# Editing a minibinder against lumazine synthase

The target is 6,7-dimethyl-8-ribityllumazine synthase from Methylococcales, an enzyme of riboflavin biosynthesis.

Target sequence: MIKDLIVEKIDLKQPEKLKIAIVQSSYHAELNGNMTEYCKEVFIQNNIPEDHINVYYAAGTWEVALITEALAKTKRFDAIVAFGIIIKGETYHFDLIADEAARALMNTMINYQIPVAFEILAVYHYDQAVERASNNEYNKGIEAGNAILKTLKTLREIA

Starting minibinder: MSKKSIVAIIIISLVIILALLSEEEQKKIMEETAKEIAKEMLKAGIKDEQTFSDFMGKVLQKLKGNLELRDIFVKFSAYLKKELEKLLKQ

Predicted complex (target, then binder):
Amino acid sequence: MIKDLIVEKIDLKQPEKLKIAIVQSSYHAELNGNMTEYCKEVFIQNNIPEDHINVYYAAGTWEVALITEALAKTKRFDAIVAFGIIIKGETYHFDLIADEAARALMNTMINYQIPVAFEILAVYHYDQAVERASNNEYNKGIEAGNAILKTLKTLREIA
Amino acid sequence: MSKKSIVAIIIISLVIILALLSEEEQKKIMEETAKEIAKEMLKAGIKDEQTFSDFMGKVLQKLKGNLELRDIFVKFSAYLKKELEKLLKQ
């Protein structure tokens, strides 16, 4: 169980029917992987079956956007979560990659009308990314999971 | 057994032990051991961002199903990365 973390319990109708995709970058796999596991725990505690939560791997943060759009296009998922980490100094294109990935993920969400929670972390130091992948209030996996559930509830109220 | 496998076993064994200790004791041991483990990582060919990520991701997978051990490992990774960067700058 996630100790000392706020996992919101969201009253969703028929959560057992929900299908969630998580796309994670293979770069910084120890951090992205940990955020993914926390995100899964949020969904499981909200009664989404573990086998309804599918994880897909992208070569890097750039490719996360492509894979997310491909998943949205299948219409097999009710929501998508995207994780990526870029640390300053790893590439000359640090800012470009972060901005363009975010822009592409936003376009996917709007064009396919599917919730996409994207946690493309652009940080200056490795320990800042560790903080956001760790069991604390800054965990971006938990944040993304909560945001997805809240968004699904609102969209279902509109439908 | 490969050098990477030996280093992975050392890290996993240490993480399991650390889970029995307080956070203050964990930090102290992480600080005291990180330099020597980073040296072994370099000897095993873990010498850049890609090889570090590949190795650490594989270790994380061996801790699948235990969020507490994974958290300790992720915290330890910050100490390991810091020491590895120091060694690479020399």
């Amino acid at each position: 169980m996630i100790k000392d973390l706020i996992v919101e319990k969201i009253d969703l109708k028929q959560p057992e029917k929900l299908k969630i995709a998580i796309v994670q970058s293979s770069y910084h796999a120890e951090l992205n992987g940990n955020m993914t596991e926390y995100c899964k725990e949020v969904f499981i505690q909200n009664n989404i079956p573990e086998d309804h939560i599918n994880v897909y791997y992208a070569a890097g943060t750039w490719e996360v956007a492509l894979i997310t759009e491909a998943l949205a296009k299948t219409k097999r998922f009710d929501a998508i979560v995207a994780f990526g980490i870029i640390i300053k100094g790893e590439t000359y294109h640090f800012d470009l990659i972060a901005d363009e990935a975010a822009r592409a993920l936003m376009n996917t969400m709007i064009n396919y009308q599917i919730p996409v929670a994207f946690e493309i972390l652009a940080v200056y130091h490795y320990d800042q990314a560790v903080e956001r992948a760790s069991n604390n209030e800054y965990n971006k996996g938990i944040e993304a999971g909560n945001a997805i559930l809240k968004t699904l509830k609102t969209l279902r109220e509109i439908a | 057994m490969s050098k990477k496998s030996i280093v992975a076993i050392i890290i996993i064994s240490l993480v399991i032990i650390l889970a029995l200790l307080s956070e203050e004791e964990q930090k102290k041991i992480m600080e005291e051991t990180a330099k020597e483990i980073a040296k072994e990582m370099l000897k095993a060919g873990i010498k850049d961002e890609q090889t570090f990520s590949d190795f650490m991701g594989k270790v994380l997978q061996k801790l699948k199903g235990n969020l507490e051990l994974r958290d300790i490992f992720v915290k330890f990774s910050a100490y390991l990365k810091k020491e590895l960067e120091k060694l690479l700058k020399q």

All structures and binding effects described here are computed, not measured.

The 90-residue binder meets the target with its third and fourth helices. On helix 3, E49 rests against target Y27, S53 hydrogen-bonds to the backbone of target S26, H28 and A29, and M56 and L60 cover target E30. On helix 4, L67, R70 and D71 engage the target helix carrying N34, E37 and Y38, while V74 touches target N34 and V130. Binder F52, S77, A78 and K81 gather around target Y126.

Each mutant is made from the parent, meaning the best design so far, and compared with it. Edits always refer to binder residues.

## 1. E49→L + L60→M + V74→A

E49→L + L60→M + V74→A is predicted to weaken binding. The mutant has no reliable pose, so its contacts are unknown. In the parent, these positions touch target Y27, E30 and V130, respectively. Alanine could leave a gap where valine sits, but no single edit can be blamed.

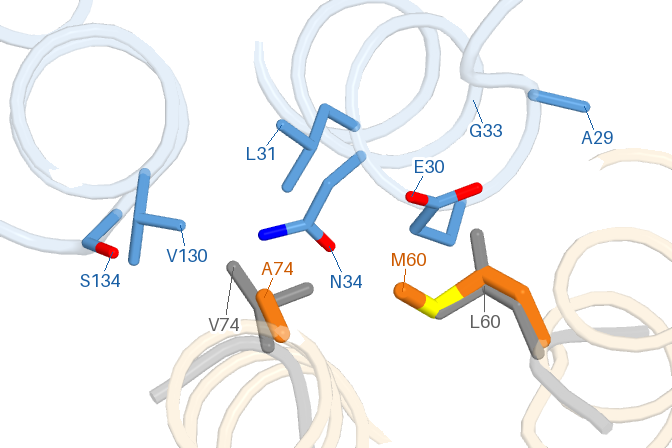
V74→A and L60→M near target E30, N34 and V130, with old side chains gray, new ones orange and target residues blue. Throughout, dashed lines are the polar contacts of just the one model drawn; the description keeps to bonds found in a majority of the models.

## 2. E49→D

E49→D leaves predicted binding about the same, and the parent stays. The shorter acid leaves target Y27 and lies against target E90, a like charge. Binder D71 meanwhile trades its hydrogen bond to target N34 for one to the target N135 backbone. These shifts may offset one another.

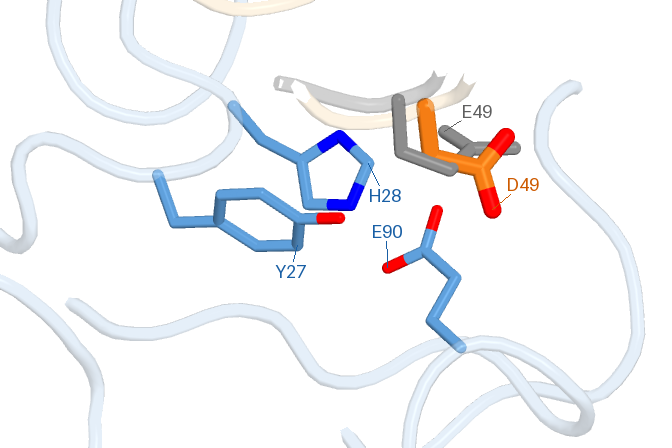
E49→D beside target Y27, H28 and E90.

## 3. R70→K

R70→K is computed to be unfavorable. The parent's arginine hydrogen-bonds to target N34 and the target G33 backbone while leaning on target E37, whereas the mutant cannot be placed with confidence. Lysine keeps the charge, so this arrangement probably depends on arginine's reach and its broad, hydrogen-bonding tip.

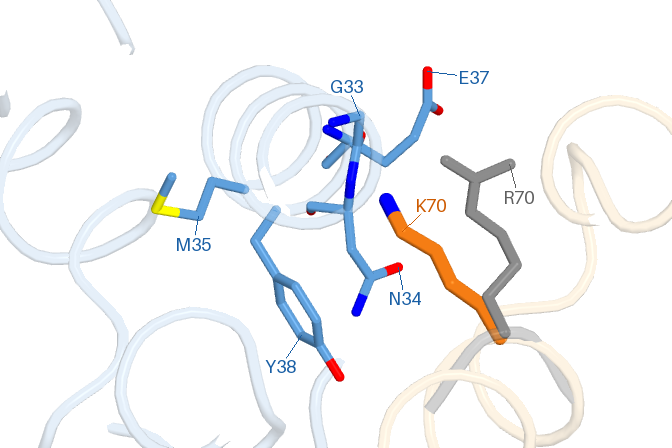
R70→K overlaid on the parent's pose, near target G33, N34 and E37.

## 4. G57→A + K75→R + K81→H

G57→A + K75→R + K81→H is predicted to boost binding greatly and becomes the parent. Like the residues they replace, A57 only grazes target A29 and E30, R75 grazes target V130 and S134, and H81 rests on target Y126. Elsewhere, binder E49 gains a hydrogen bond to target H28, and binder S53 exchanges some hydrogen bonding for packing on target Y27 and H28.

These contacts do not readily explain so large a gain. Alanine may steady helix 3 better than flexible glycine, and histidine's ring may suit the tyrosine, but neither effect is isolated.

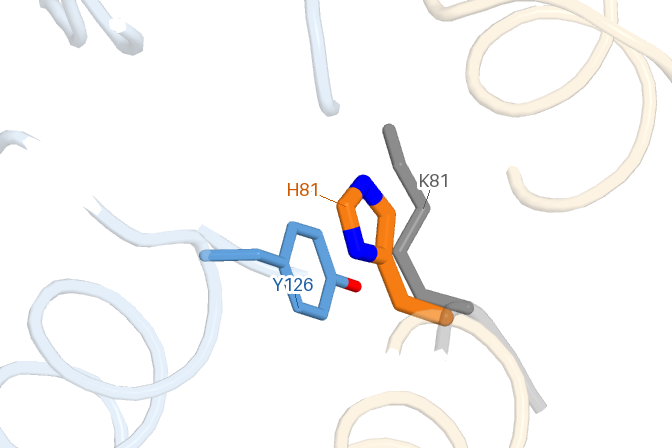
K81→H next to target Y126.

## 5. E23→L + L67→I + F73→L

E23→L + L67→I + F73→L gives a much poorer predicted binder. L23, on helix 2, now touches target K3, I67 keeps target Y38 and adds target E41, and L73 loses a faint contact with target E30. Binder E49 also loses its hydrogen bond to target H28. The added contacts put nonpolar side chains beside charged residues and may be worth little.

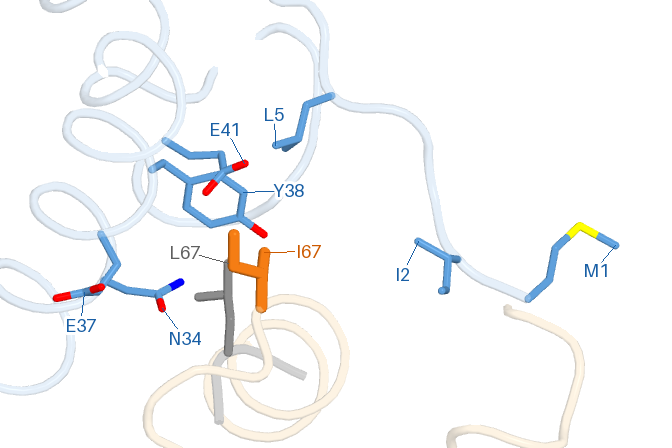
L67→I near target E37, Y38 and E41.

## 6. F52→W + R75→V + S77→E

F52→W + R75→V + S77→E is predicted to destabilize the complex severely, and no dependable pose emerges. In the parent, F52 and S77 both lie against target Y126, with S77 hydrogen-bonded to it, while R75 is peripheral. Larger side chains may crowd the tyrosine, and glutamate may be repelled by target E30.

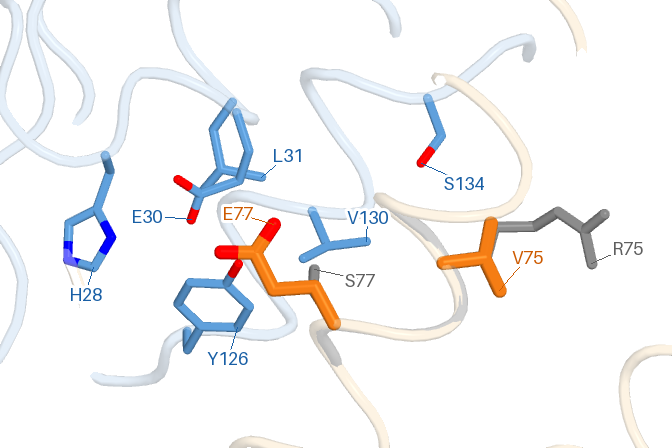
S77→E and R75→V overlaid on the parent's pose, near target E30, Y126 and V130.

## 7. L67→Q + V74→E + E85→K

Predicted binding diminishes sharply with L67→Q + V74→E + E85→K, and the mutant's placement is uncertain. The parent's L67 contacts target Y38 and its V74 contacts target N34, while E85 has no lasting target partner. Polar groups are costly to shield from water, which could explain the loss at these formerly nonpolar positions.

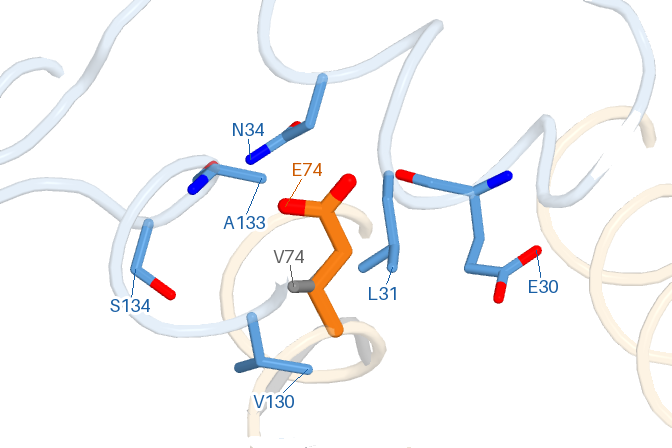
V74→E overlaid on the parent's pose, among target E30, L31, N34 and V130.

## 8. S53→T + H81→I + E85→D

S53→T + H81→I + E85→D is computed to be highly unfavorable, leaving no trustworthy pose. The parent's S53 fits against target Y27 and H28 and bonds to the latter's backbone, so threonine's extra methyl may not fit. Isoleucine also removes the ring facing target Y126. All of the new residues may suit their surroundings less well, but their effects cannot be separated.

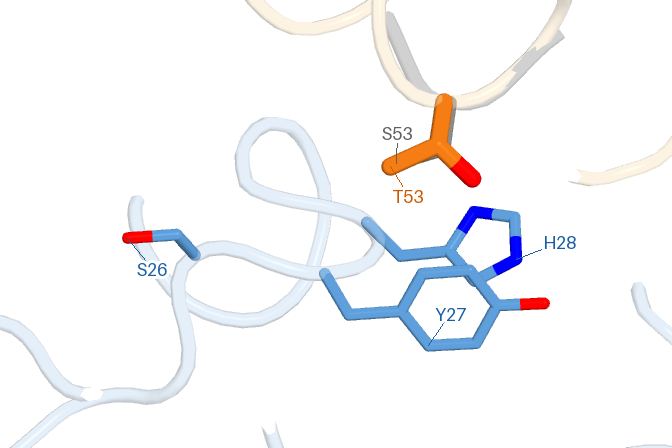
S53→T overlaid on the parent's pose, beside target S26, Y27 and H28.

## 9. F52→M + L67→F + D71→N

F52→M + L67→F + D71→N is predicted to weaken binding greatly. In the parent, F52 meets target Y126, L67 meets target Y38, and D71 hydrogen-bonds to target N34 and Y38. A lost ring, added bulk or a neutralized acid could each matter, and without a credible pose the cause remains open.

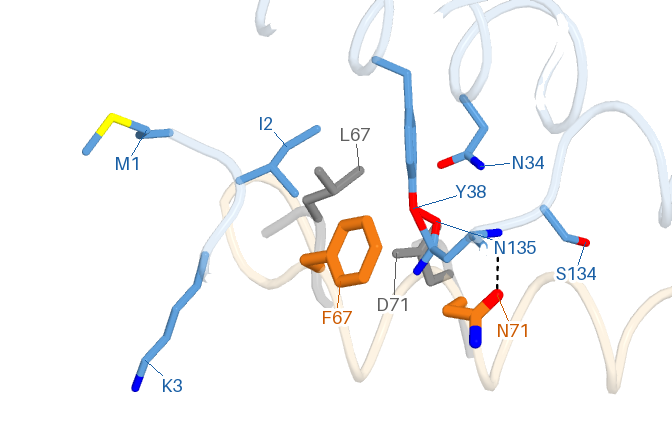
D71→N and L67→F near target N34, Y38 and N135.

## 10. F52→Y + R70→E + E85→M

F52→Y + R70→E + E85→M makes a far poorer predicted binder, with no settled position on the target. Glutamate cannot donate the hydrogen bond that R70 gives the target G33 backbone, and it may repel target E37. The hydroxyl added near target Y126 could also contribute.

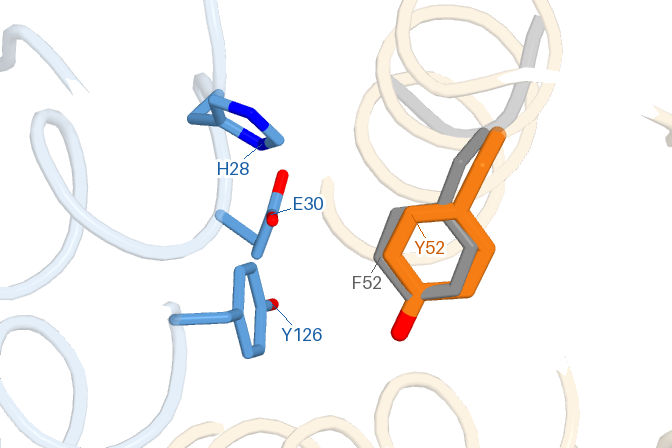
F52→Y overlaid on the parent's pose, near target H28, E30 and Y126.

## 11. R70→K

On the current parent, R70→K is computed to be roughly neutral and is not kept. Lysine gives up the hydrogen bond to the target G33 backbone and only brushes target N34. The same edit is unfavorable in mutant 3, where arginine also engages target N34 and E37. There seems to be less to lose here, a reminder that an edit's effect depends on its background.

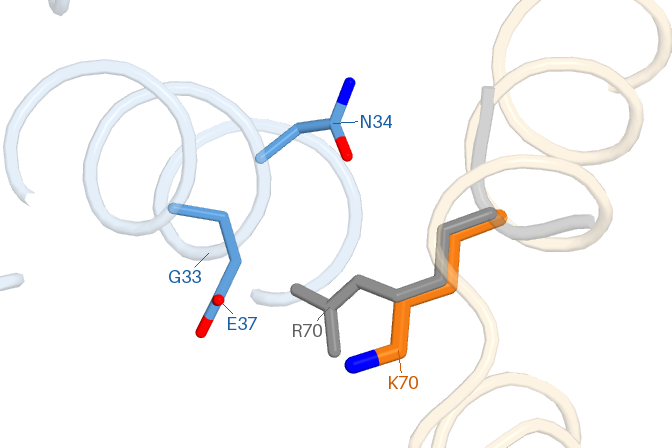
R70→K beside target G33, N34 and E37.

## 12. L60→R

L60→R is predicted to strengthen binding greatly and is carried forward. Leucine simply rests on target A29 and E30. Arginine lies along target E30 and G33, hydrogen-bonds to target N34 and the target G33 backbone, and forms a salt bridge with target E37.

Its long stem appears to preserve packing while its charged tip satisfies this polar, acidic helix. Binder R70 and D71 lose their hydrogen bonds to target G33 and N34, respectively, so R60 seems to take over part of their role.

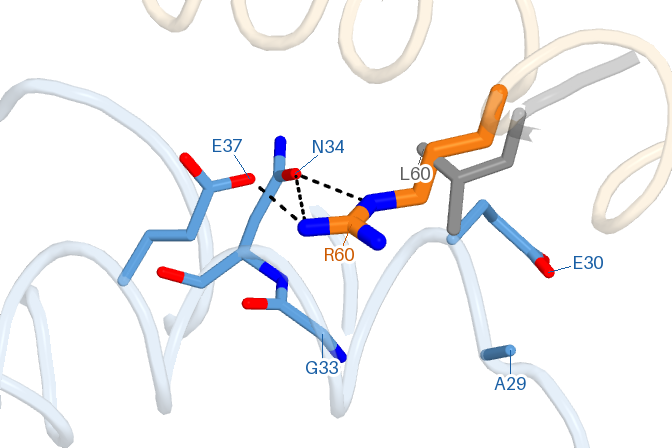
L60→R with target E30, G33, N34 and E37.

## 13. S77→D

S77→D is predicted to destabilize the complex badly, and no reliable pose remains. Serine both touches and hydrogen-bonds to target Y126. Aspartate cannot act as a donor and brings negative charge near target E30. The site probably prefers a small neutral residue, which also fits the result with S77→E in mutant 6.

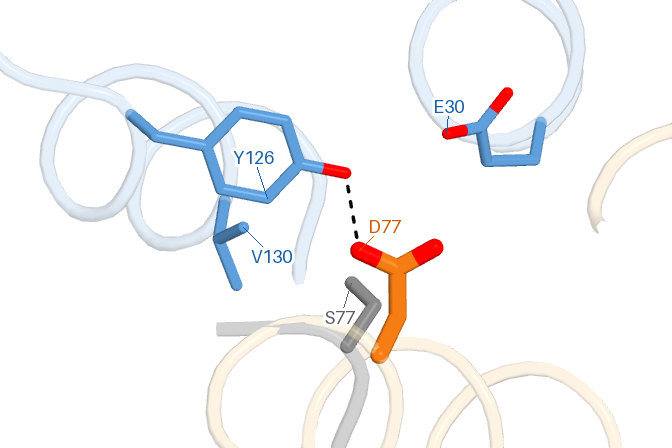
S77→D near target E30, Y126 and V130.

## 14. Q50→L + R60→I + D71→Y

Q50→L + R60→I + D71→Y is computed to be strongly unfavorable. L50 loses touch with target Y27. I60 still meets target E30 but makes none of arginine's polar bonds. Y71 lies against target I2, S134 and N135 without aspartate's hydrogen bonds to target Y38 and N135. Packing apparently cannot replace this polar network.

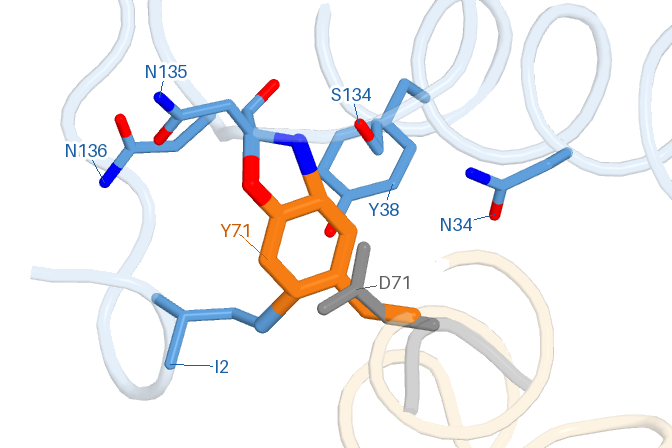
D71→Y among target I2, Y38, S134 and N135.

## 15. F52→R

F52→R is predicted to diminish binding sharply. Phenylalanine nestles against target H28 and Y126, whereas arginine finds no lasting contact. Binder E49 and Q50 also let go of target H28 and Y27, suggesting that the phenyl ring holds this end of helix 3 against the target loop.

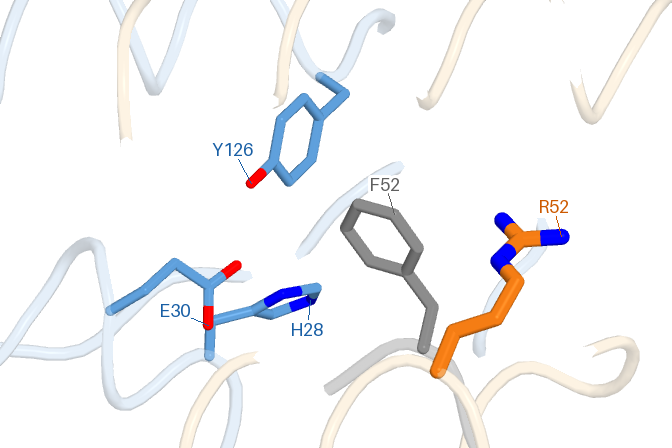
F52→R near target H28, E30 and Y126.

## 16. R60→E

R60→E yields a poorer predicted binder. Glutamate retains contact with target E30 but loses the hydrogen bonds and the salt bridge to target E37. Binder R70 and D71 regain their bonds to target G33 and N34, which may cushion the cost of placing an acid against an acidic surface.

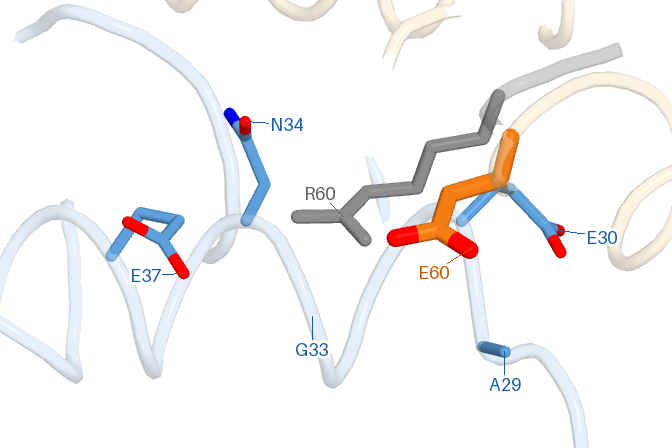
R60→E beside target E30, N34 and E37.

## The final design and what the target wants

Mutant 12 is the best overall, a far better predicted binder than the start. It carries G57→A + L60→R + K75→R + K81→H.

Final sequence: MSKKSIVAIIIISLVIILALLSEEEQKKIMEETAKEIAKEMLKAGIKDEQTFSDFMAKVRQKLKGNLELRDIFVRFSAYLHKELEKLLKQ

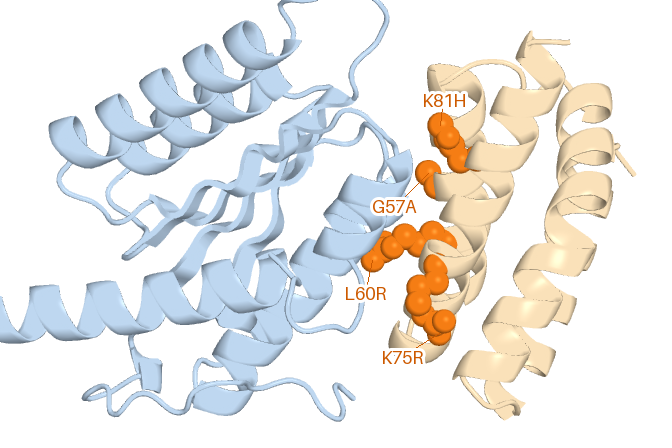
The final complex, with the target pale blue, the binder pale orange and side chains that differ from the start as orange spheres.

The predictions favor a long, positive hydrogen-bond donor at binder position 60, facing target G33, N34 and E37. Binder R70 adds a salt bridge to target E37, and binder D71 hydrogen-bonds to target Y38 and the target N135 backbone. Nonpolar M56, L67 and V74 on the binder supply the surrounding packing.

Around target Y126, the predictions favor phenylalanine at binder position 52 and a small neutral hydroxyl at 77. Binder E49, Q50 and the compact S53 hold the target loop at Y27 and H28. Binder A57, R75 and H81 are favored as a set, with their individual contributions unknown.

Single edits argue against an acid at binder position 60 or 77 and against arginine at 52. Combined edits suggest, less firmly, avoiding acids at 70 and 74 and extra bulk at 53 and 71.